# Substitutions in a minibinder against UPF0248 protein SE86_03485

Target, from Acidilobus: MGRRRSVIRQEVNRVLLSGRPQDYVIVYVDRDPEAGQRLAELSASRVKAVSEWAMTLDDDNIIPLHRVVEIRGLGGAVVWRRGTKA

Starting binder, 94 residues: SPINLSDFSPLWFTLLRIVDGYFYRMMYYRRRREAAEAAGDSKEAAKLKKKEMKYKKKAKKALEKVLEQDEKNRKAAAKKAAKKGGKGAKKALQ

Folding the sequences together gives this model.
């Protein structure tokens, strides 16, 4: 079942509903012209909507939830992180 | 420590790209369905809806494989920590 997909959406929504989304950073896998892919950072304050599948940003760009690997506070405290081998 | 691309396996990236492919195909047919609905072409909209749902189902199945890999990674990391002198083995298996 898609229980983990539900967790990522819930964590993003929790941050958005906190009243202080500007205090949080969402880290996701993005394309890179040189390296093929890179980790990119996004202020949670830029997210205007969250669907079952994706975040819609204030510039209407869409970032799929499956690309999100971490949510953290500006001070570095990790709210959520995807399972890693490290 | 900071999260890094090297924290993820080549298999994980392969699975992610498969989800991407199905997700973007689903979105392609969704946008065309919405345009057909706006144009009042209900036959075309119904045809496109079937394709949209096909790729939604494929995307959901592919995402489950990514989540399974995430869980395997969590279990392996917990087992490795227990081996390095962490708390009892029963913790490592959770």
């Amino acid at each position: 079942m898609g229980r983990r997909r539900s967790v990522i959406r819930q964590e993003v929504n929790r941050v958005l509903l906190s009243g202080r989304p500007q205090d949080y950073v969402i880290v996701y896998v993005d394309r890179d012209p040189e390296a093929g892919q890179r980790l990119a950072e996004l202020s949670a304050s830029r997210v205007k909507a969250v669907s079952e599948w994706a975040m819609t940003l204030d510039d209407d760009n869409i970032i799929p939830l499956h690309r999100v690997v971490e949510i953290r506070g500006l001070g570095g405290a990790v709210v959520w992180r995807r399972g890693t081998k490290a | 420590s900071p999260i890094n691309l090297s924290d993820f396996s080549p298999l994980w990236f392969t699975l992610l790209r498969i989800v991407d492919g199905y997700f973007y195909r689903m979105m392609y047919y969704r946008r065309r369905r919405e345009a057909a609905e706006a144009a009042g072409d209900s036959k075309e909209a119904a045809k496109l809806k079937k394709k949209e749902m096909k790729y939604k189902k494929k995307a959901k199945k592919a995402l489950e494989k990514v989540l399974e890999q995430d869980e395997k990674n969590r279990k392996a990391a917990a087992k490795k920590a227990a081996k390095k002198g962490g708390k009892g083995a029963k913790k490592a298996l959770q």

The binder's opening loop lies against target L39, V69, E70 and R81. Its first helix runs past target V29, H66 and W53, and its second meets target W53 and R82. All structures and binding outcomes here are computed, not measured.

Each variant is compared with the parent sequence, the best design up to that point. Substitutions are always in the binder.

## R to L at position 17, A to I at 59, E to W at 64

Binder R17 grazes target Q37, A59 rests on target W53, and E64 has no steady partner. Is this variant a stronger binder?

Prediction: No, it is much weaker, and the parent stays. Binder W64 reaches target R4 and I59 still meets target W53. Branched isoleucine may crowd that ring, though the substitutions are not tested separately.

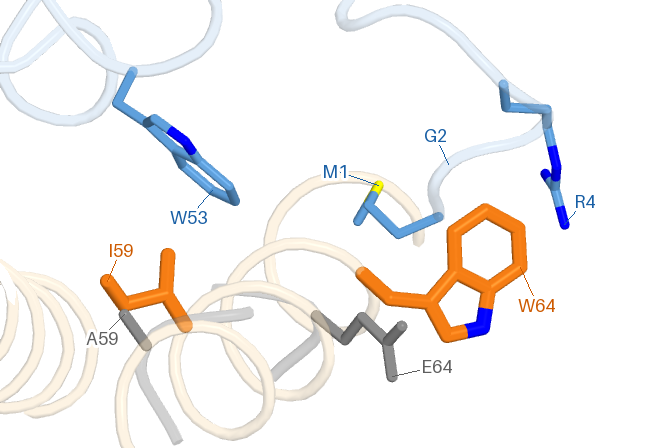
E to W at 64 and A to I at 59 near target R4 and W53, with old side chains gray, new ones orange and target residues blue. In every panel, a dashed line is a polar contact in that particular model; a bond that most other predictions lack is treated as absent in the text.

## V to L at position 19, K to E at 56, K to Q at 60, K to E at 91

Binder V19 touches target H66. K56 and K60 both lie on target W53 and form salt bridges with target E52, while K91 has no steady contact. Would this variant hold the target more firmly?

Prediction: Yes, more firmly, and it becomes the parent. Both salt bridges vanish and binder E56 sits near a like charge, but E56 and Q60 still pack on target W53. The longer L19 may cover target H66 better, although the contacts do not explain the gain.

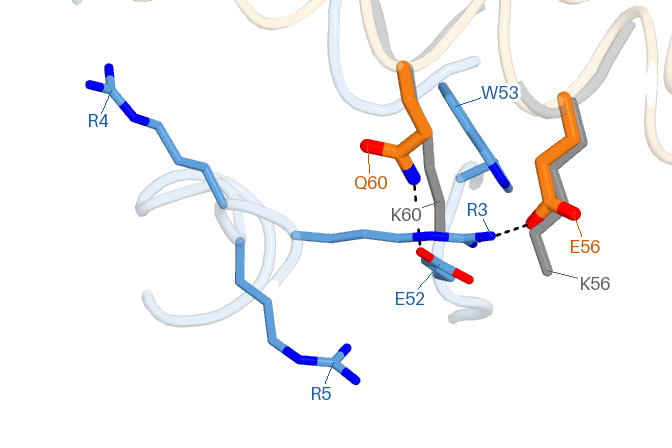
K to Q at 60 and K to E at 56 beside target E52 and W53.

## W to Y at position 12, T to V at 14, A to L at 92

Binder W12 packs against target V29, V69 and R82. The other two have no steady contact. Are these changes worth making?

Prediction: Not for binding, which barely changes, so the parent stays. Binder Y12 packs on and hydrogen-bonds to target R82, while F13 picks up target V29, perhaps compensating for the smaller ring.

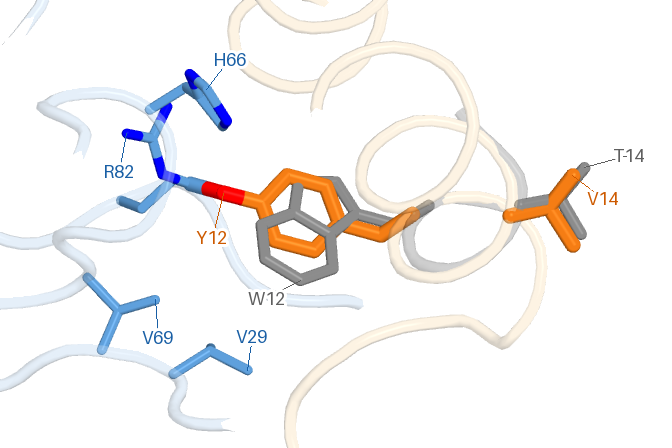
W to Y at 12 and T to V at 14, with target V29, V69 and R82.

## I to K at position 3, F to I at 23, Q to L at 60, R to E at 74

Binder I3 touches target V69, E70 and R81, and F23 spans target W53, A54, P64 and H66. Q60 lies on target W53, and R74 brushes target G83. True or false: this variant costs some binding.

Prediction: True, binding is lost, and the parent stays. Binder K3 leaves target V69 and E70, and I23 keeps only target W53. The lost packing probably outweighs a new salt bridge from binder E74 to target R4.

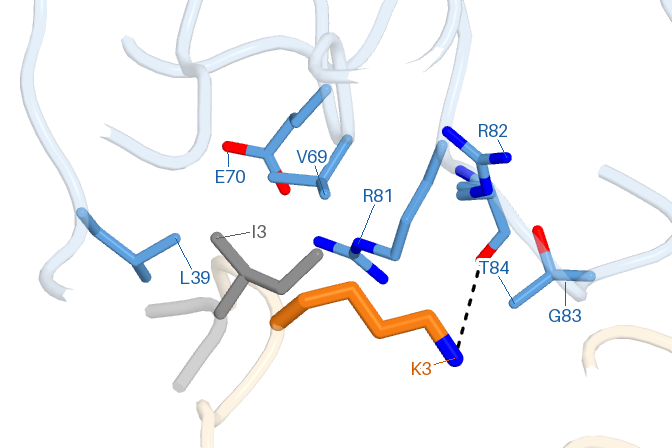
I to K at 3 near target V69, E70, R81 and R82.

## I to N at position 3, L to H at 19, F to Y at 23, D to W at 70

Binder I3 sits on target V69, E70 and R81, while L19 and F23 share target H66. D70 forms a salt bridge with target R82. What happens to binding?

Prediction: It gets far weaker, and the parent stays. No reliable bound arrangement emerges. Adding polar groups at three hydrophobic contacts may be responsible, as may the bulk of binder W70.

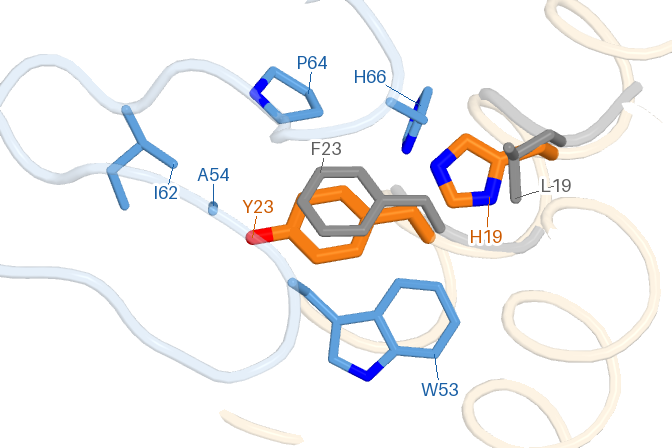
F to Y at 23 and L to H at 19, overlaid on the parent's pose near target W53, P64 and H66.

## D to N at position 20, A to E at 59, L to Q at 63, N to S at 73

Binder D20 hydrogen-bonds to target H66 and pairs with the charge of target R67. A59 rests on target W53, L63 grazes target W53 and H66, and N73 touches target T84 and K85. Does this variant damage the interface?

Prediction: Yes, binding likely suffers badly, so the parent stays. Binder N20 hydrogen-bonds to both partners but cannot form the salt bridge, and E59 puts a charge against target W53. Either could be costly.

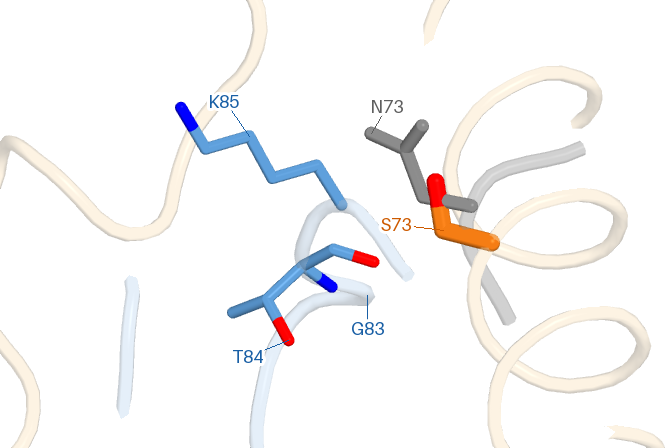
N to S at 73 beside target G83, T84 and K85.

## W to Y at position 12, E to K at 44, D to A at 70

Binder W12 and D70 both contact target R82, the latter through a salt bridge, and W12 also covers target V29 and V69. E44 has no steady partner. Is this a stronger binder?

Prediction: Yes, stronger, and it becomes the parent. Binder Y12 makes only light contact, while A70 and L67 pack on target R82 and F13 gains target V29. Smaller side chains may let the helices settle closer, but no single substitution can be credited.

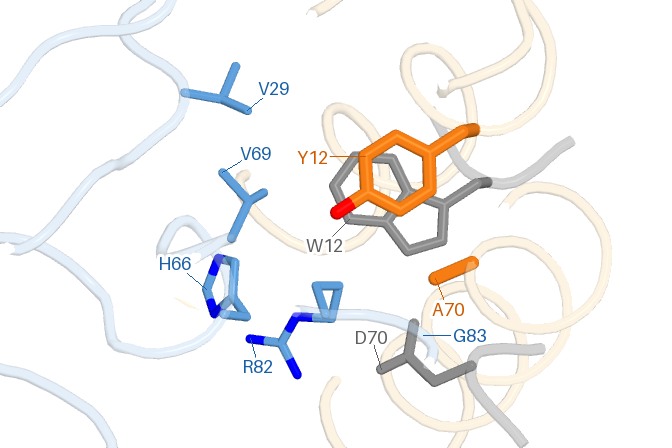
W to Y at 12 and D to A at 70 around target V29, V69 and R82.

## N to I at position 4, F to N at 13, L to Q at 16, L to S at 63

Binder F13 and L16 cover target V29 and reach target Q37 and H66, respectively. N4 skims target L39, and L63 skims target H66. Would this variant grip more firmly?

Prediction: No, far less firmly, and the parent stays. The model finds no convincing placement, plausibly because polar amides are poor partners for hydrophobic target V29.

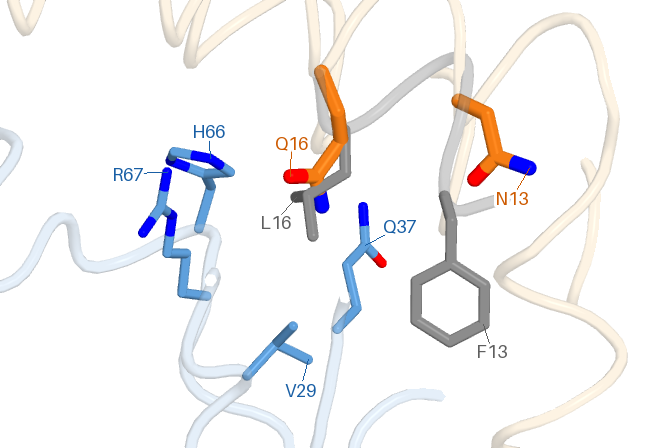
L to Q at 16 and F to N at 13 near target V29, Q37 and H66.

## I to N at position 3, F to H at 13, A to M at 59

Binder I3 contacts target V69, E70 and R81, F13 contacts target V29 and Q37, and A59 contacts target W53. Is this set worth adopting?

Prediction: Probably not, as binding falls sharply, and the parent stays. Binder N3 retains only target E70, H13 only target Q37, and M59 still touches target W53. Losing contact with two target valines is a likely cost.

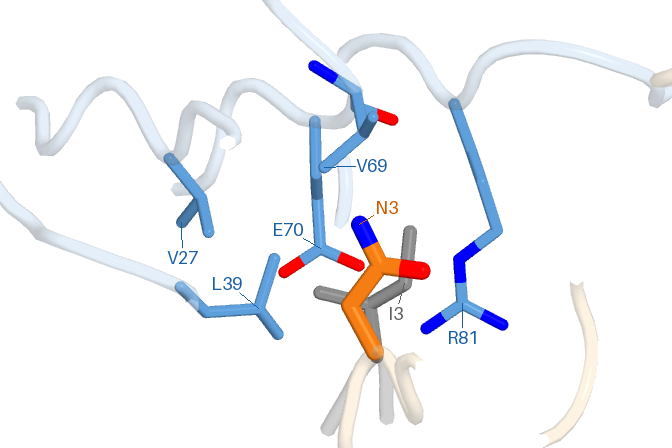
I to N at 3 beside target V69, E70 and R81.

## M to R at position 26, E to N at 56, A to K at 59

All three original binder residues pack around target W53. True or false: replacing them sacrifices binding.

Prediction: True, a great deal, and the parent stays. The complex has no dependable pose. Two long, charged side chains may disrupt the snug setting of the tryptophan.

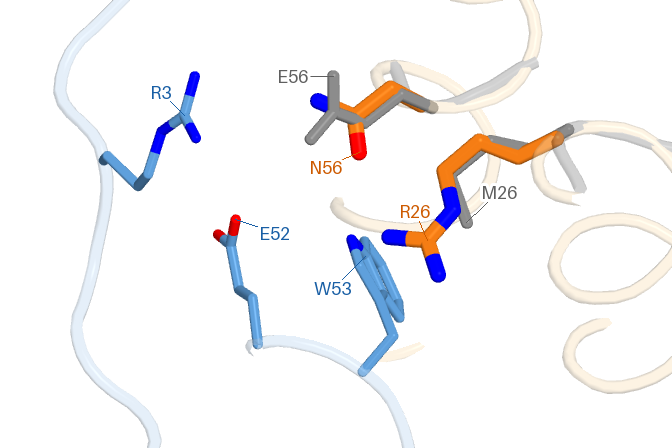
M to R at 26 and E to N at 56, overlaid on the parent's pose near target E52 and W53.

## S to Y at position 1, I to Y at 3, E to Y at 64

Binder S1 makes a backbone hydrogen bond to target R81, I3 lies against target V69, E70 and R81, and E64 has no steady contact. What do three tyrosines do to binding?

Prediction: It weakens, and the parent stays. Binder Y1 keeps the bond and Y64 reaches target R4. Y3 leaves target E70 and bonds to the target R82 backbone, which binder R74 releases. A ring may fit position 3 less well than isoleucine.

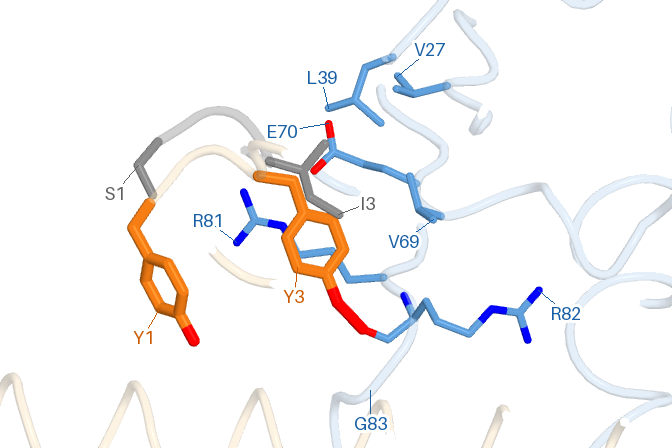
I to Y at 3 and S to Y at 1 near target V69, E70, R81 and R82.

## I to W at position 3, E to V at 56, A to S at 59, E to Q at 71

Binder I3 packs on target V69, E70 and R81, E56 and A59 flank target W53, and E71 grazes target G83. Do these substitutions harm the interface?

Prediction: Yes, binding likely suffers greatly, so the parent stays. Binder W3 trades target V69 for target L39, S1 loses its hydrogen bond, and V56 hardly reaches target W53. The large ring may displace the opening loop.

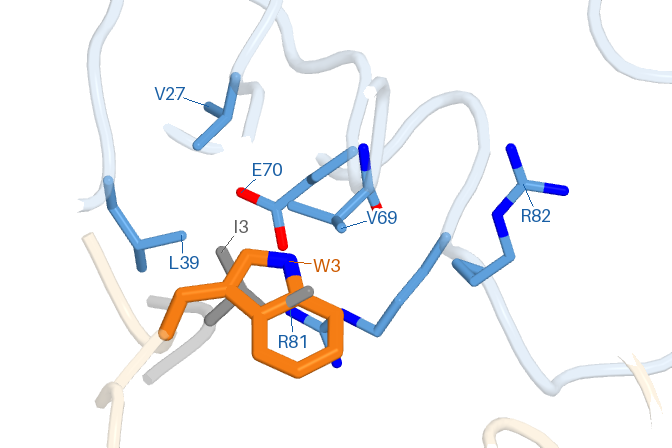
I to W at 3 among target L39, V69, E70 and R81.

## F to N at position 13, L to N at 16, A to Q at 70

Binder F13 and L16 share target V29, and A70 touches target R82. Does this variant bind more strongly?

Prediction: No, it is weaker, and the parent stays. Binder N16 hydrogen-bonds to target R31 and the target H66 backbone, and Q70 to target R82. Neither asparagine packs on target V29, and the new bonds apparently fail to compensate.

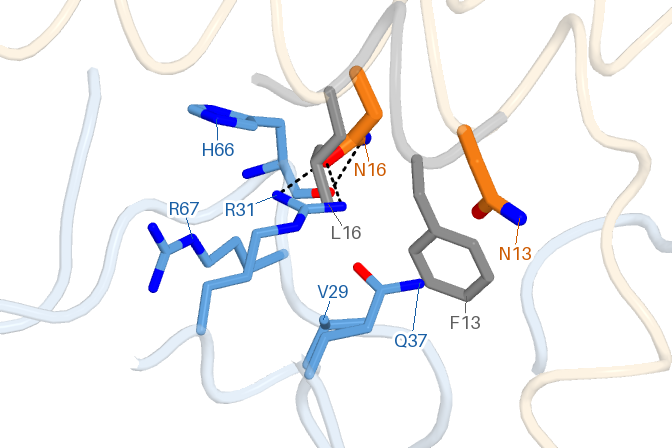
L to N at 16 and F to N at 13 near target V29, R31 and H66.

## L to N at position 19, F to A at 23, R to A at 74

Binder L19 meets target H66, and F23 spans target W53, A54, P64 and H66. R74 packs along target R81, G83 and T84 and bonds to the target R82 backbone. Would the hold be firmer?

Prediction: No, much looser, and the parent stays. No trustworthy pose appears, perhaps because alanine is too short to replace either broad contact.

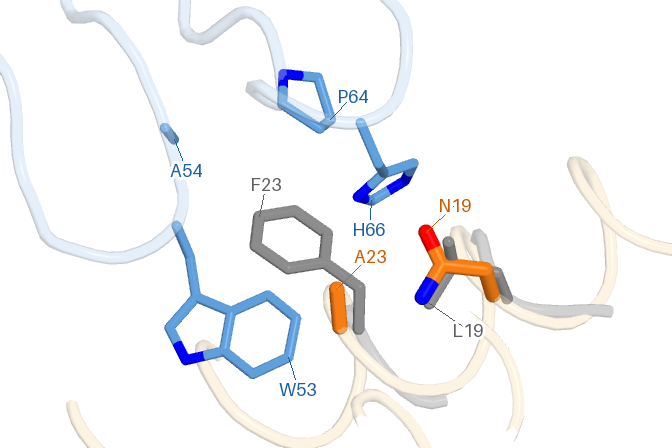
F to A at 23 and L to N at 19, overlaid on the parent's pose near target W53, P64 and H66.

## R to L at position 30, E to D at 56, R to K at 74

Binder R30 brushes target W53, E56 packs on it, and R74 lies along target R81 to T84. Is this swap worthwhile?

Prediction: Probably not, given a steep fall in binding, and the parent stays. Binder L30 loses contact, D56 hydrogen-bonds to target W53 instead of packing, and K74 keeps only target G83. Shape seems to matter even when charge is preserved.

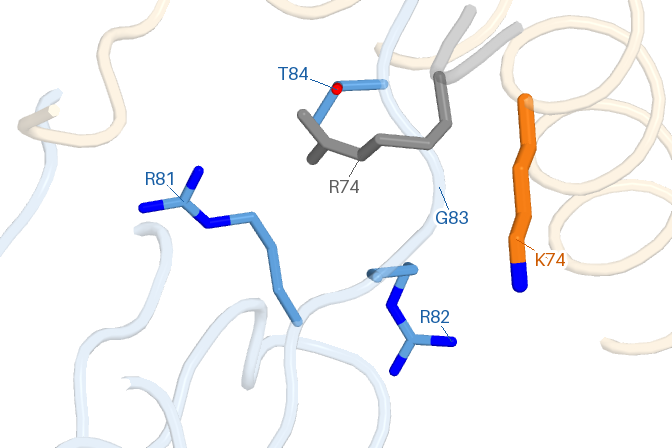
R to K at 74 beside target R81, R82, G83 and T84.

## S to E at position 1, Y to I at 12, F to Q at 23, R to V at 74

Binder S1 and R74 contact target R81, Y12 skims target H66, V69 and R82, and F23 bridges target W53 and H66. True or false: this variant gives up binding.

Prediction: True, by a wide margin, and the parent stays. Its placement is uncertain. Losing the ring at 23 and the arginine's reach at 74 may weaken two separate anchors.

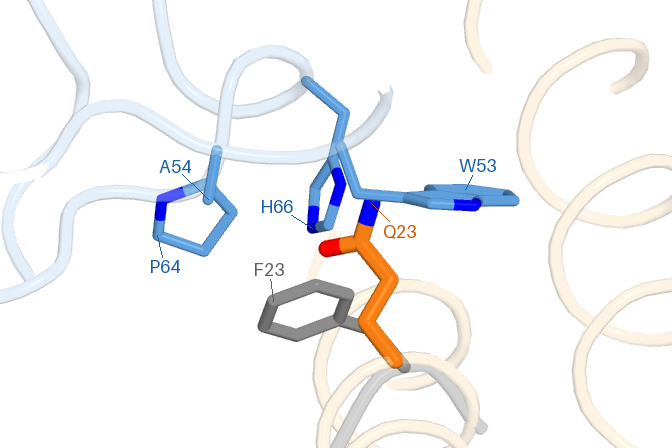
F to Q at 23, overlaid on the parent's pose near target W53, A54, P64 and H66.

## The resulting design

The best design is predicted to bind better than the start. It carries Y12, L19, K44, E56, Q60, A70 and E91.

Final binder: SPINLSDFSPLYFTLLRILDGYFYRMMYYRRRREAAEAAGDSKKAAKLKKKEMKYEKKAQKALEKVLEQAEKNRKAAAKKAAKKGGKGAKEALQ

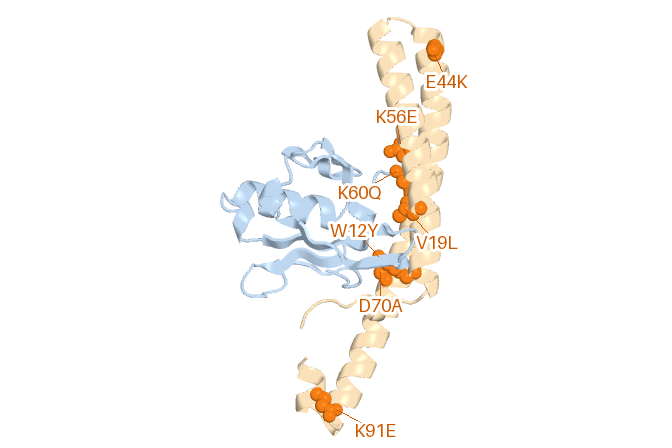
The final complex, with the target pale blue, the binder pale orange and side chains that differ from the start as orange spheres.

## What this target wants

Because substitutions come in groups, each positional preference is an inference. The predictions favor hydrophobic packing: binder I3 on target V69, F13 and L16 over target V29, L19 against target H66, and F23 between target W53, P64 and H66. Around target W53, they favor binder M26, a small A59, and side chains long enough to pack at 56 and 60.

Among polar contacts, they favor keeping binder D20 paired with target R67 and, in the final design, R74 along target R81 to T84. Salt bridges to target E52 and R82 appear dispensable.

The predictions argue against polar replacements at the hydrophobic positions, large rings at position 3, and replacing A59, where every alternative tried belongs to a much poorer variant.